# A minibinder along the strand edge of an amidase

The target is N-acetylmuramoyl-L-alanine amidase from a Caloramator species, possibly a single domain of the enzyme: MDGGAVGKSGTIEKNINLEIAKKLKAYIEEGGDVCIMIREVDEGLYSQLNTLETKKRQDLKKRKDIINEYKADAFVSIHLNSFPQAQYYGAQVFYPKGDKDSELFAKIVQEELIKILNRNNKRIEKGTDDYYIIKNNNIPSILVECGFLSNPEEEKLLNDPNYQNKIAWALYYGIMKYFATYKNDTHQ

Our starting design is a 65-residue minibinder: RRRLTIDGWTLDRIVLLTFDEDGDLLDREEWDFDDDDDDDDYRVLIIDFPEDGNTYYLIFRFRRR

Computed backbone of the complex, before any changes:
């Protein structure tokens, strides 16, 4: 273990999802740069995991409780991919197999990611049952694998703040199009 | 292009929840942009992401107007 709390260089390399989320929050707030929420919270803590299976069940229940408590209309999970094969690259959006609303959501976001990131990405959105975090939420739910850390060129891009900003913009624009374009006159 | 408007919906509130690896709530931050005065229709987007063993939930609430 290299540092105590969050090490500067280690934090930069390990905080890709957080940086994307912060930039996305800034776009949603209309102004680019907004207050840094995550760093201002001091969580000097720690505890031990009980079992992996028990923690997975707690995470599922907590997600469901949050969706219900806030009466969420849409859900997005932001992740990075890693495969044993280094040749895979390109952002891909997943949705629960058979869920037509989530499929439309995923298609819109996938198209924006392809266009804005401009990496000759030929992936299309994919229906799958493999991601428990988006299953059975009863609202449009997608998971975005923003890229592959196992691909050396993509790992370099994912650590680049400019590329992170392009991802955040693509997510922002795709989410806004989903909320507006096909349901622009009927929001229920 | 200062204010985000989504087809008649205005950003009203942001909540950030941080949970540790045991599922315990570490932190809650909230940003309110408008005064709440009625029981209007809302549209809510949740984005989650894992980082360093924690799970973060960003909750965006839009108010119809």
């Amino acid at each position: 273990m290299d540092g105590g709390a969050v090490g500067k260089s280690g934090t930069i390399e390990k905080n890709i999802n957080l940086e994307i989320a912060k930039k996305l929050k800034a776009y949603i707030e209309e102004g680019g740069d907004v207050c840094i929420m995550i760093r201002e919270v001091d969580e000097g803590l720690y505890s031990q995991l009980n079992t992996l299976e028990t923690k997975k069940r707690q995470d599922l229940k907590k997600r469901k409780d949050i969706i219900n408590e806030y009466k969420a209309d849409a859900f997005v999970s932001i992740h990075l991919n890693s495969f044993p094969q280094a040749q895979y690259y390109g952002a891909q959006v997943f949705y629960p197999k058979g869920d037509k609303d989530s499929e439309l959501f995923a298609k819109i976001v996938q198209e924006e990611l392809i266009k804005i990131l401009n990496r000759n990405n030929k992936r299309i959105e994919k229906g799958t049952d493999d991601y428990y975090i988006i299953k059975n939420n009863n609202i449009p739910s997608i998971l975005v694998e923003c890229g592959f850390l196992s691909n050396p060129e993509e790992e370099k891009l994912l650590n680049d703040p400019n590329y992170q900003n392009k991802i955040a913009w693509a997510l922002y624009y795709g989410i806004m199009k989903y909320f507006a374009t096909y349901k622009n006159d009927t929001h229920q | 292009r200062r204010r985000l408007t989504i087809d008649g919906w205005t950003l009203d509130r942001i909540v950030l929840l941080t949970f540790d690896e045991d599922g315990d709530l570490l932190d809650r931050e909230e940003w309110d942009f408008d005064d709440d005065d009625d029981d209007d229709d809302y549209r809510v987007l949740i984005i989650d992401f894992p980082e360093d063993g924690n799970t973060y939930y960003l909750i965006f609430r839009f108010r119809r107007r």

Let's begin with the site. The binder's third strand pairs, backbone to backbone, with the target strand running from Ala74 to Ile78. Target helices flank the pairing, offering Ile66 and Tyr70 on one side and Ile28, Ile175 and Phe179 on the other.

Every structure and change in binding here comes from computation, not experiment. All mutations are in the binder, and each mutant is compared with the template, the best design so far.

## The rim and the paired strand

We start with p.Arg1Phe and p.Asp20Ser, and predicted binding is about the same. Both loop residues only graze the target beforehand. The binder shifts and loses a hydrogen bond to target Asn17, apparently at little cost. The template stays.

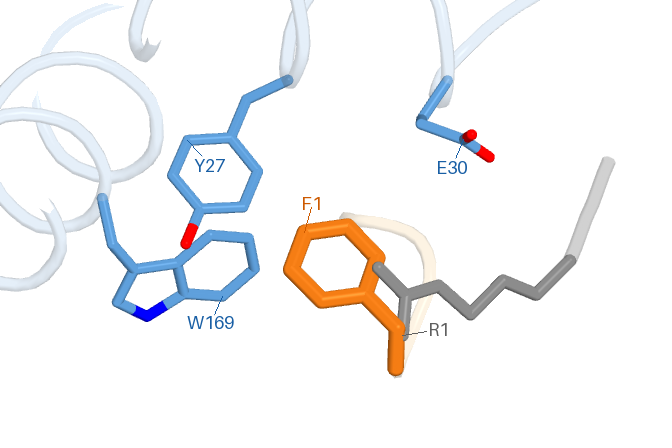
Here is p.Arg1Phe, with the old binder laid onto the new pose, the old side chain gray, the new one orange, and target Tyr27, Glu30 and Trp169 blue. Each close-up shows one of several predicted models, with close polar atoms joined by dashes; some don't hold up in repeat predictions, and the text doesn't count them.

Next come p.Asp7Leu, p.Leu16Phe, p.Leu17Glu and p.Leu45His, together expected to give a weaker binder. In the template, Leu17 rests against target Ile66, and Leu45 sits among target Ala74, Ile175 and Phe179. Polar replacements plausibly suit neither greasy patch, but the mutant cannot be placed reliably and we cannot single out one mutation.

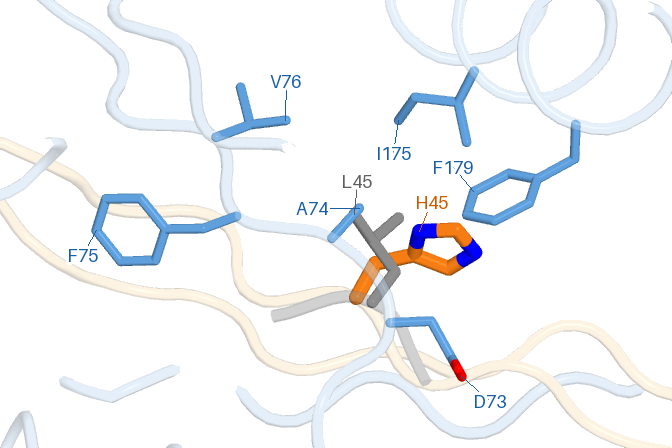
Binder p.Leu45His is shown with target Ala74, Ile175 and Phe179.

The mutant with p.Glu29Leu, p.Phe33Asn and p.Leu45Glu is expected to be a far weaker binder, and its placement is uncertain. Binder positions 29 and 33 have only glancing contacts in the template, so suspicion falls on position 45. Burying a carboxylate there would strip away its water with little in return.

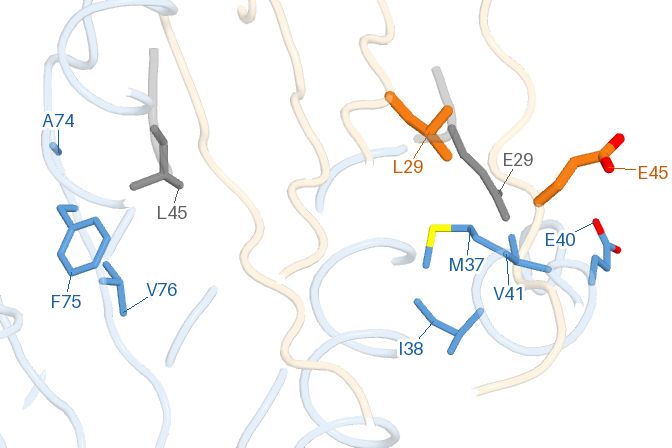
Laid onto the earlier pose, p.Leu45Glu and p.Glu29Leu appear with target Ile38, Ala74 and Val76.

What about p.Leu26Ile? Expected binding is essentially unchanged. Neither side chain keeps hold of the target from this spot on the second strand. A salt bridge appears between binder Asp52 and target Lys14, but we keep the starting template.

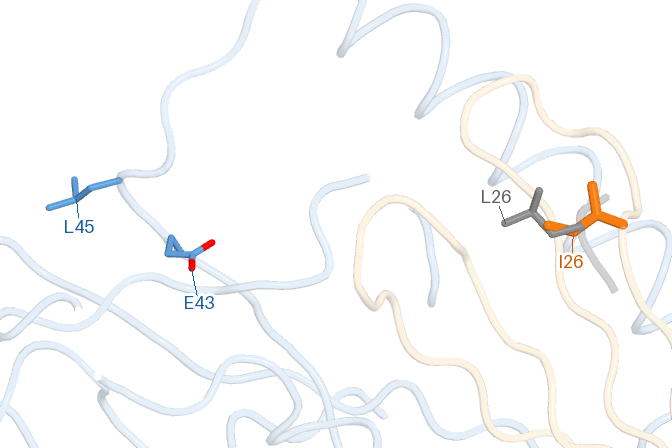
Binder p.Leu26Ile is drawn with target Glu43 and Leu45.

Combining p.Arg2Asp, p.Asp20Thr, p.Val44Tyr and p.Asp52Trp is expected to make a weaker binder. Of the original residues, only Val44 is firmly engaged, touching target Ala72 and making backbone hydrogen bonds with target Asp73 and Ala74. Tyrosine might crowd this end of the pairing, though we have no trustworthy complex to check.

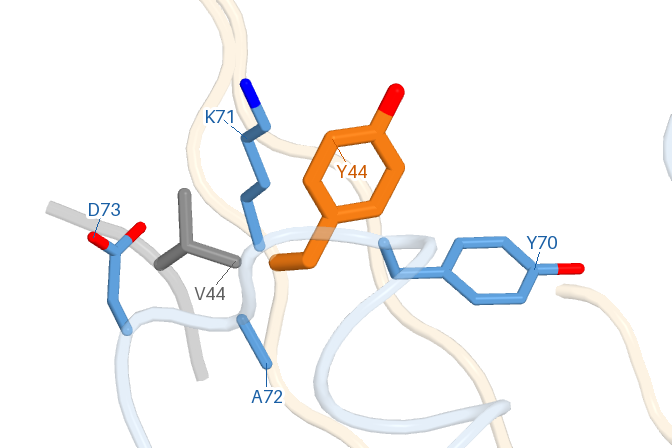
Target Tyr70, Lys71, Ala72 and Asp73 accompany p.Val44Tyr.

## The helices beside the strand

With p.Glu29Asn and p.Tyr57Lys, we expect a far weaker binder, and no dependable pose emerges. Tyr57, on the binder's fourth strand, normally leans on target Arg63 and Ile66. Lysine would remove the ring and bring positive charge near that arginine, a plausible cause that this pair does not isolate.

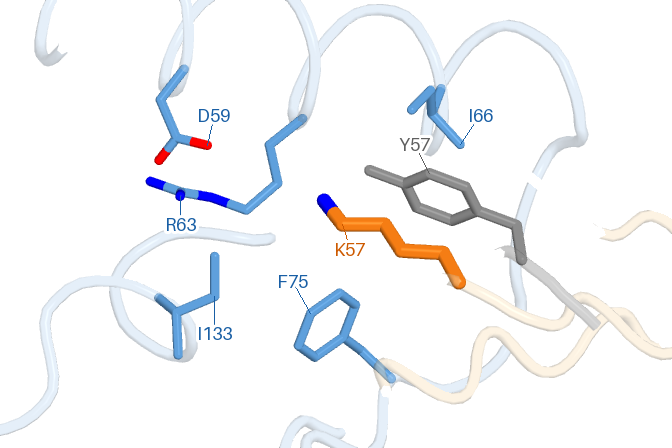
Binder p.Tyr57Lys appears with target Asp59, Arg63 and Ile66.

Now take p.Arg43Val, which is expected to be a stronger binder. At the start of the third strand, valine keeps arginine's contacts with target Asp73 and Phe179 and adds Lys183, while giving up a hydrogen bond to the Phe179 backbone. Its preference for strands may help, as may new packing between binder Phe33 and target Ile36. This becomes the template.

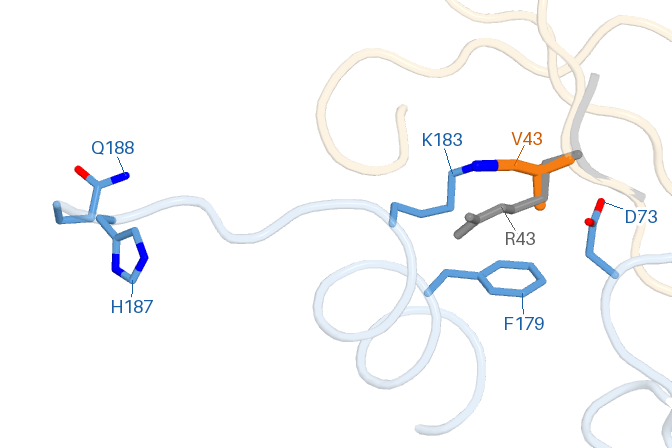
Binder p.Arg43Val is shown with target Asp73, Phe179 and Lys183.

The combination of p.Leu17Ile, p.Ile47Leu and p.Phe49Tyr is expected to bind far more weakly. In the template, Leu17 meets target Ile66, Ile47 meets target Leu24, Val76 and Ile78, and Phe49 nestles by target Leu18 and Ala21. Altered branching or an added hydroxyl could spoil a close fit, but without a reliable pose that remains inference.

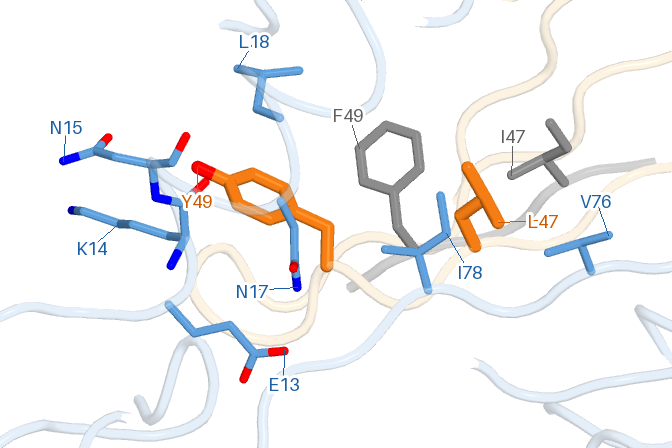
Overlaid on the earlier pose, p.Ile47Leu and p.Phe49Tyr appear with target Asn17, Leu18, Val76 and Ile78.

For p.Arg1Ala with p.Leu11Ile, the prediction is a weaker binder. Position 1 has no lasting contact either way. Binder Leu11, on the first strand, lies against target Ile28 and Glu29, whereas isoleucine merely brushes Ile28 and Gly32. The binder also moves, losing contacts with target Asn15 and Leu18.

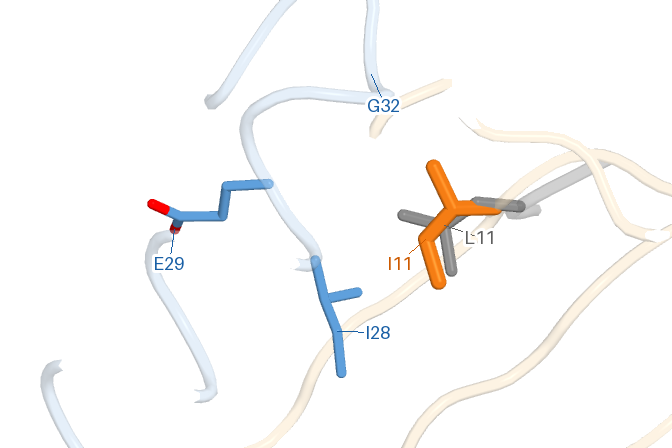
Target Ile28, Glu29 and Gly32 are drawn around p.Leu11Ile.

On its own, p.Leu58Val is expected to give a far weaker binder. This fourth-strand leucine reaches target Ala21 and Lys25, and the valine mutant finds no convincing placement. Valine is shorter and branches nearer the backbone, so it may fail to reach that helix.

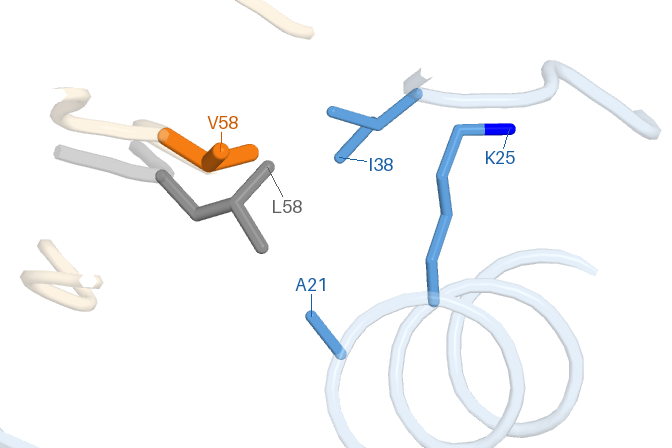
Binder p.Leu58Val appears with target Ala21, Lys25 and Ile38.

Then p.Leu11Asn: we expect a weaker binder. Asparagine still meets target Ile28 but loses Glu29, and the binder shifts. Together with the isoleucine mutant, this suggests that both leucine's shape and its hydrophobicity matter. Our template still carries only p.Arg43Val.

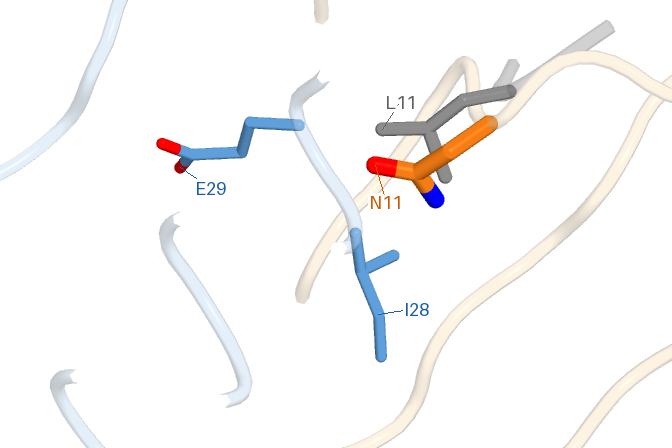
Binder p.Leu11Asn is shown beside target Ile28 and Glu29.

## The third strand and the target's Ile66 patch

The p.Pro50Glu mutant is expected to be a stronger binder. Glutamate keeps the backbone hydrogen bond to target Asn17 but loses proline's contact with target His79, and binder Glu51 loses contacts too. These changes don't explain the gain; perhaps removing proline relaxes the strand. We carry Glu50 forward.

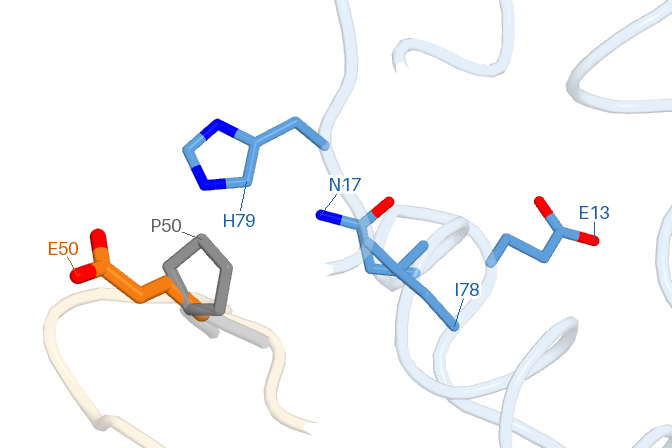
Target Glu13, Asn17, Ile78 and His79 accompany p.Pro50Glu.

With p.Tyr57Leu, predicted binding holds about level. Leucine retains target Ile66 and also reaches Arg63, while hydrogen bonds elsewhere come and go. An aromatic ring therefore seems dispensable if enough hydrophobic bulk remains. The template keeps tyrosine.

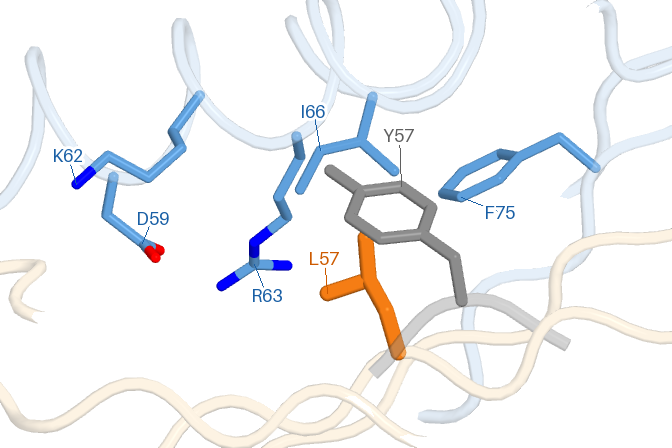
Binder p.Tyr57Leu is drawn with target Lys62, Arg63 and Ile66.

Pair p.Glu30Gln with p.Ile46Leu, and a stronger binder is expected. Binder Gln30 just skims target Met37 and Ile38. Leu46 preserves the strand pairing and the packing against target Ile66, Ile67 and Phe75, though not Ala72. Nearby, binder Leu17 gains target Tyr70, and binder Val44 gains target Lys71. This flank may fit more snugly, and both mutations enter the template with their contributions unseparated.

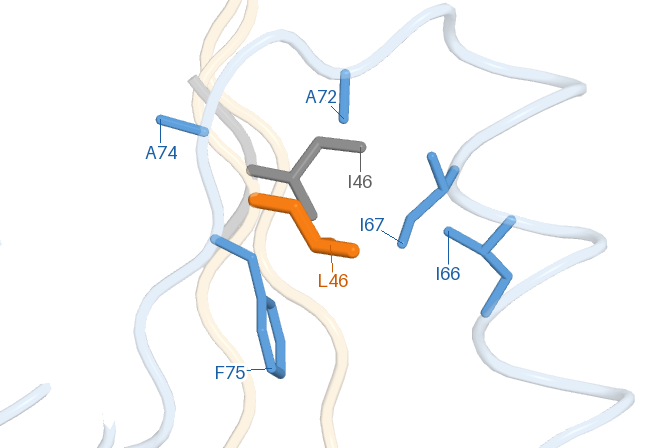
Binder p.Ile46Leu appears with target Ile66, Ile67, Ala72 and Phe75.

At the same position, p.Leu46Val is expected to yield a weaker binder. The backbone hydrogen bonds survive, but valine touches target Ala72 and Phe75 and lets go of Ile66 and Ile67. In this setting it seems too short to reach the helix, so leucine stays.

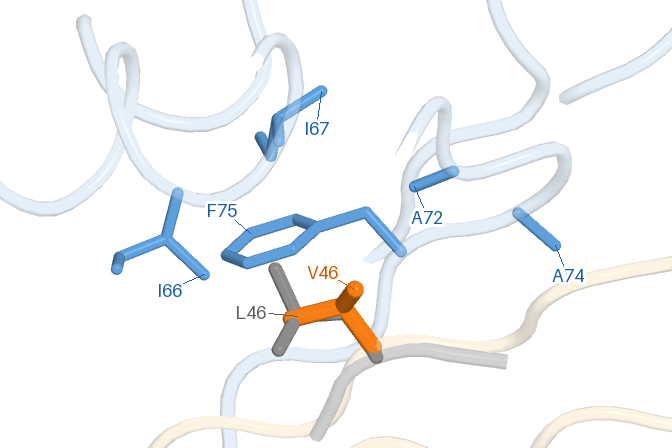
Binder p.Leu46Val is shown with target Ile66, Ile67, Ala72 and Phe75.

## Both flanks of the sheet

Introducing p.Tyr57Thr and p.Phe60Tyr gives what is expected to be a far weaker binder. Threonine trades target Lys62 and Ile66 for Ile67, while binder Tyr60 keeps phenylalanine's partners, target Lys25 and Ile28. The binder shifts, and its Leu11 and Ile14 lose contacts with that helix. Either lost bulk or the new hydroxyl could be responsible, and neither mutation is kept.

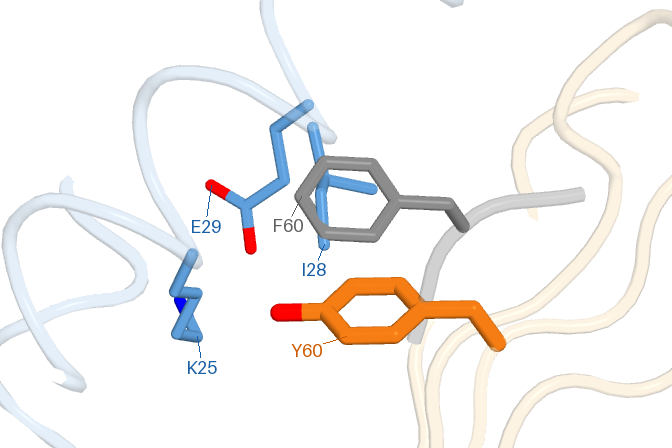
Target Lys25, Ile28 and Glu29 are drawn with p.Phe60Tyr.

A mutant bearing p.Val43Arg, p.Leu45Val and p.Glu51Ala is expected to be a stronger binder. The restored arginine touches target Asp73 as well as Phe179. Val45 retains leucine's partners, target Ala74, Ile175 and Phe179, and Ala51 exchanges target Asn15 and Asn17 for Lys14. Valine plausibly suits position 45 as a nonpolar strand former. All three join the template, but we cannot conclude that the reversal itself helps.

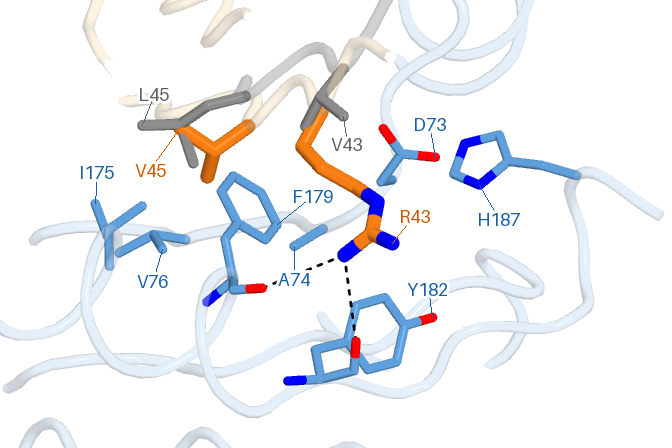
Binder p.Leu45Val and p.Val43Arg appear with target Asp73, Ala74, Ile175 and Phe179.

Now consider p.Phe19Tyr, p.Phe33Leu, p.Asp38Pro and p.Leu46Val: we expect a stronger binder. Tyr19 keeps target Lys62 and Ile66, Leu33 moves from target Ile28 and Cys35 to Val34, and loop position 38 still has no lasting contact. The binder resettles, with its Leu16 reaching target Ile38. Val46 loses target Ile67 but this time holds Ile66, so the new pose may accommodate a mutation predicted to hurt alone. All four are kept.

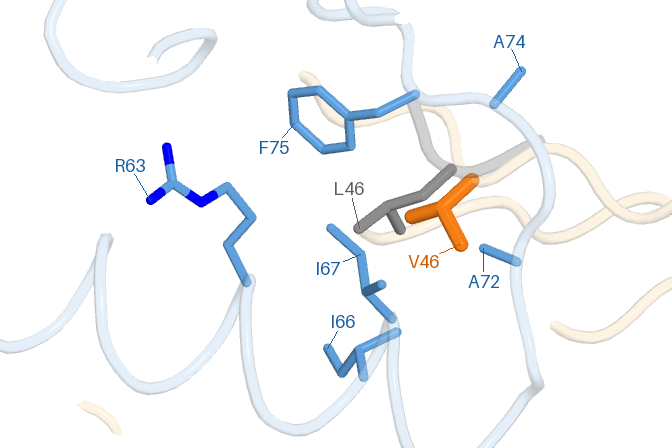
Binder p.Leu46Val is drawn with target Arg63, Ile66, Ile67 and Phe75.

## The whole interface

That mutant is the best overall, and it is expected to be a far stronger binder than the starting design: RRRLTIDGWTLDRIVLLTYDEDGDLLDREQWDLDDDDPDDDYRVVVIDFEADGNTYYLIFRFRRR

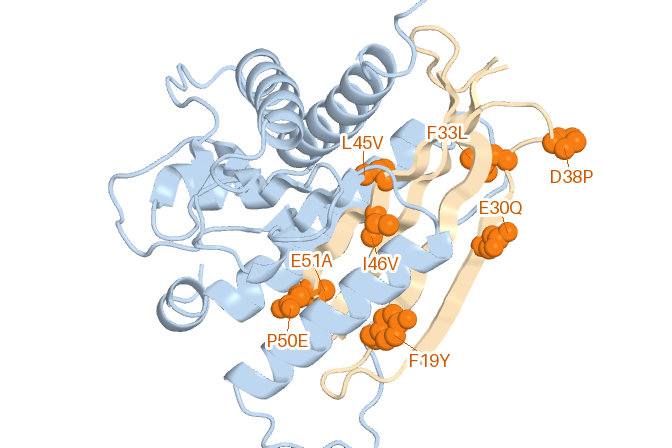
The whole final complex has the target in pale blue, the binder in pale orange, and side chains that differ from the start as orange spheres.

So what does this target want? The predictions favor a strand whose positions 44, 46 and 48 make backbone hydrogen bonds along target Asp73 to Ile78, with binder Asp48 also bonding to target Ser77. They favor aliphatic side chains at binder positions 44 to 47, followed by Phe49 against target Leu18 and Ala21. The preferred size at 46 depends on the surrounding design. At 50, glutamate is favored over proline, and in the confidently modelled final complex it forms a salt bridge with target Lys55.

On the flanks, the predictions favor hydrophobic cover. Binder Leu17, Tyr19, Tyr57 and Ile59 cover the target's Ile66 and Tyr70 patch, with leucine an acceptable alternative at 57. Opposite them, binder Leu11 and Phe60 meet target Ile28, while binder Leu4, Ile6 and Phe62 gather around target Met176.

The clearest things to avoid, each tested alone, are asparagine at binder position 11 and valine at 58, although Leu58's early contacts do not persist in the final pose. With less certainty, because the mutations come in groups, the predictions also discourage polar residues at 45 and 57, a bulky ring at 44, and added hydroxyls at 49 and 60. They favor keeping the strand paired and fitting nonpolar side chains to the helices on either side.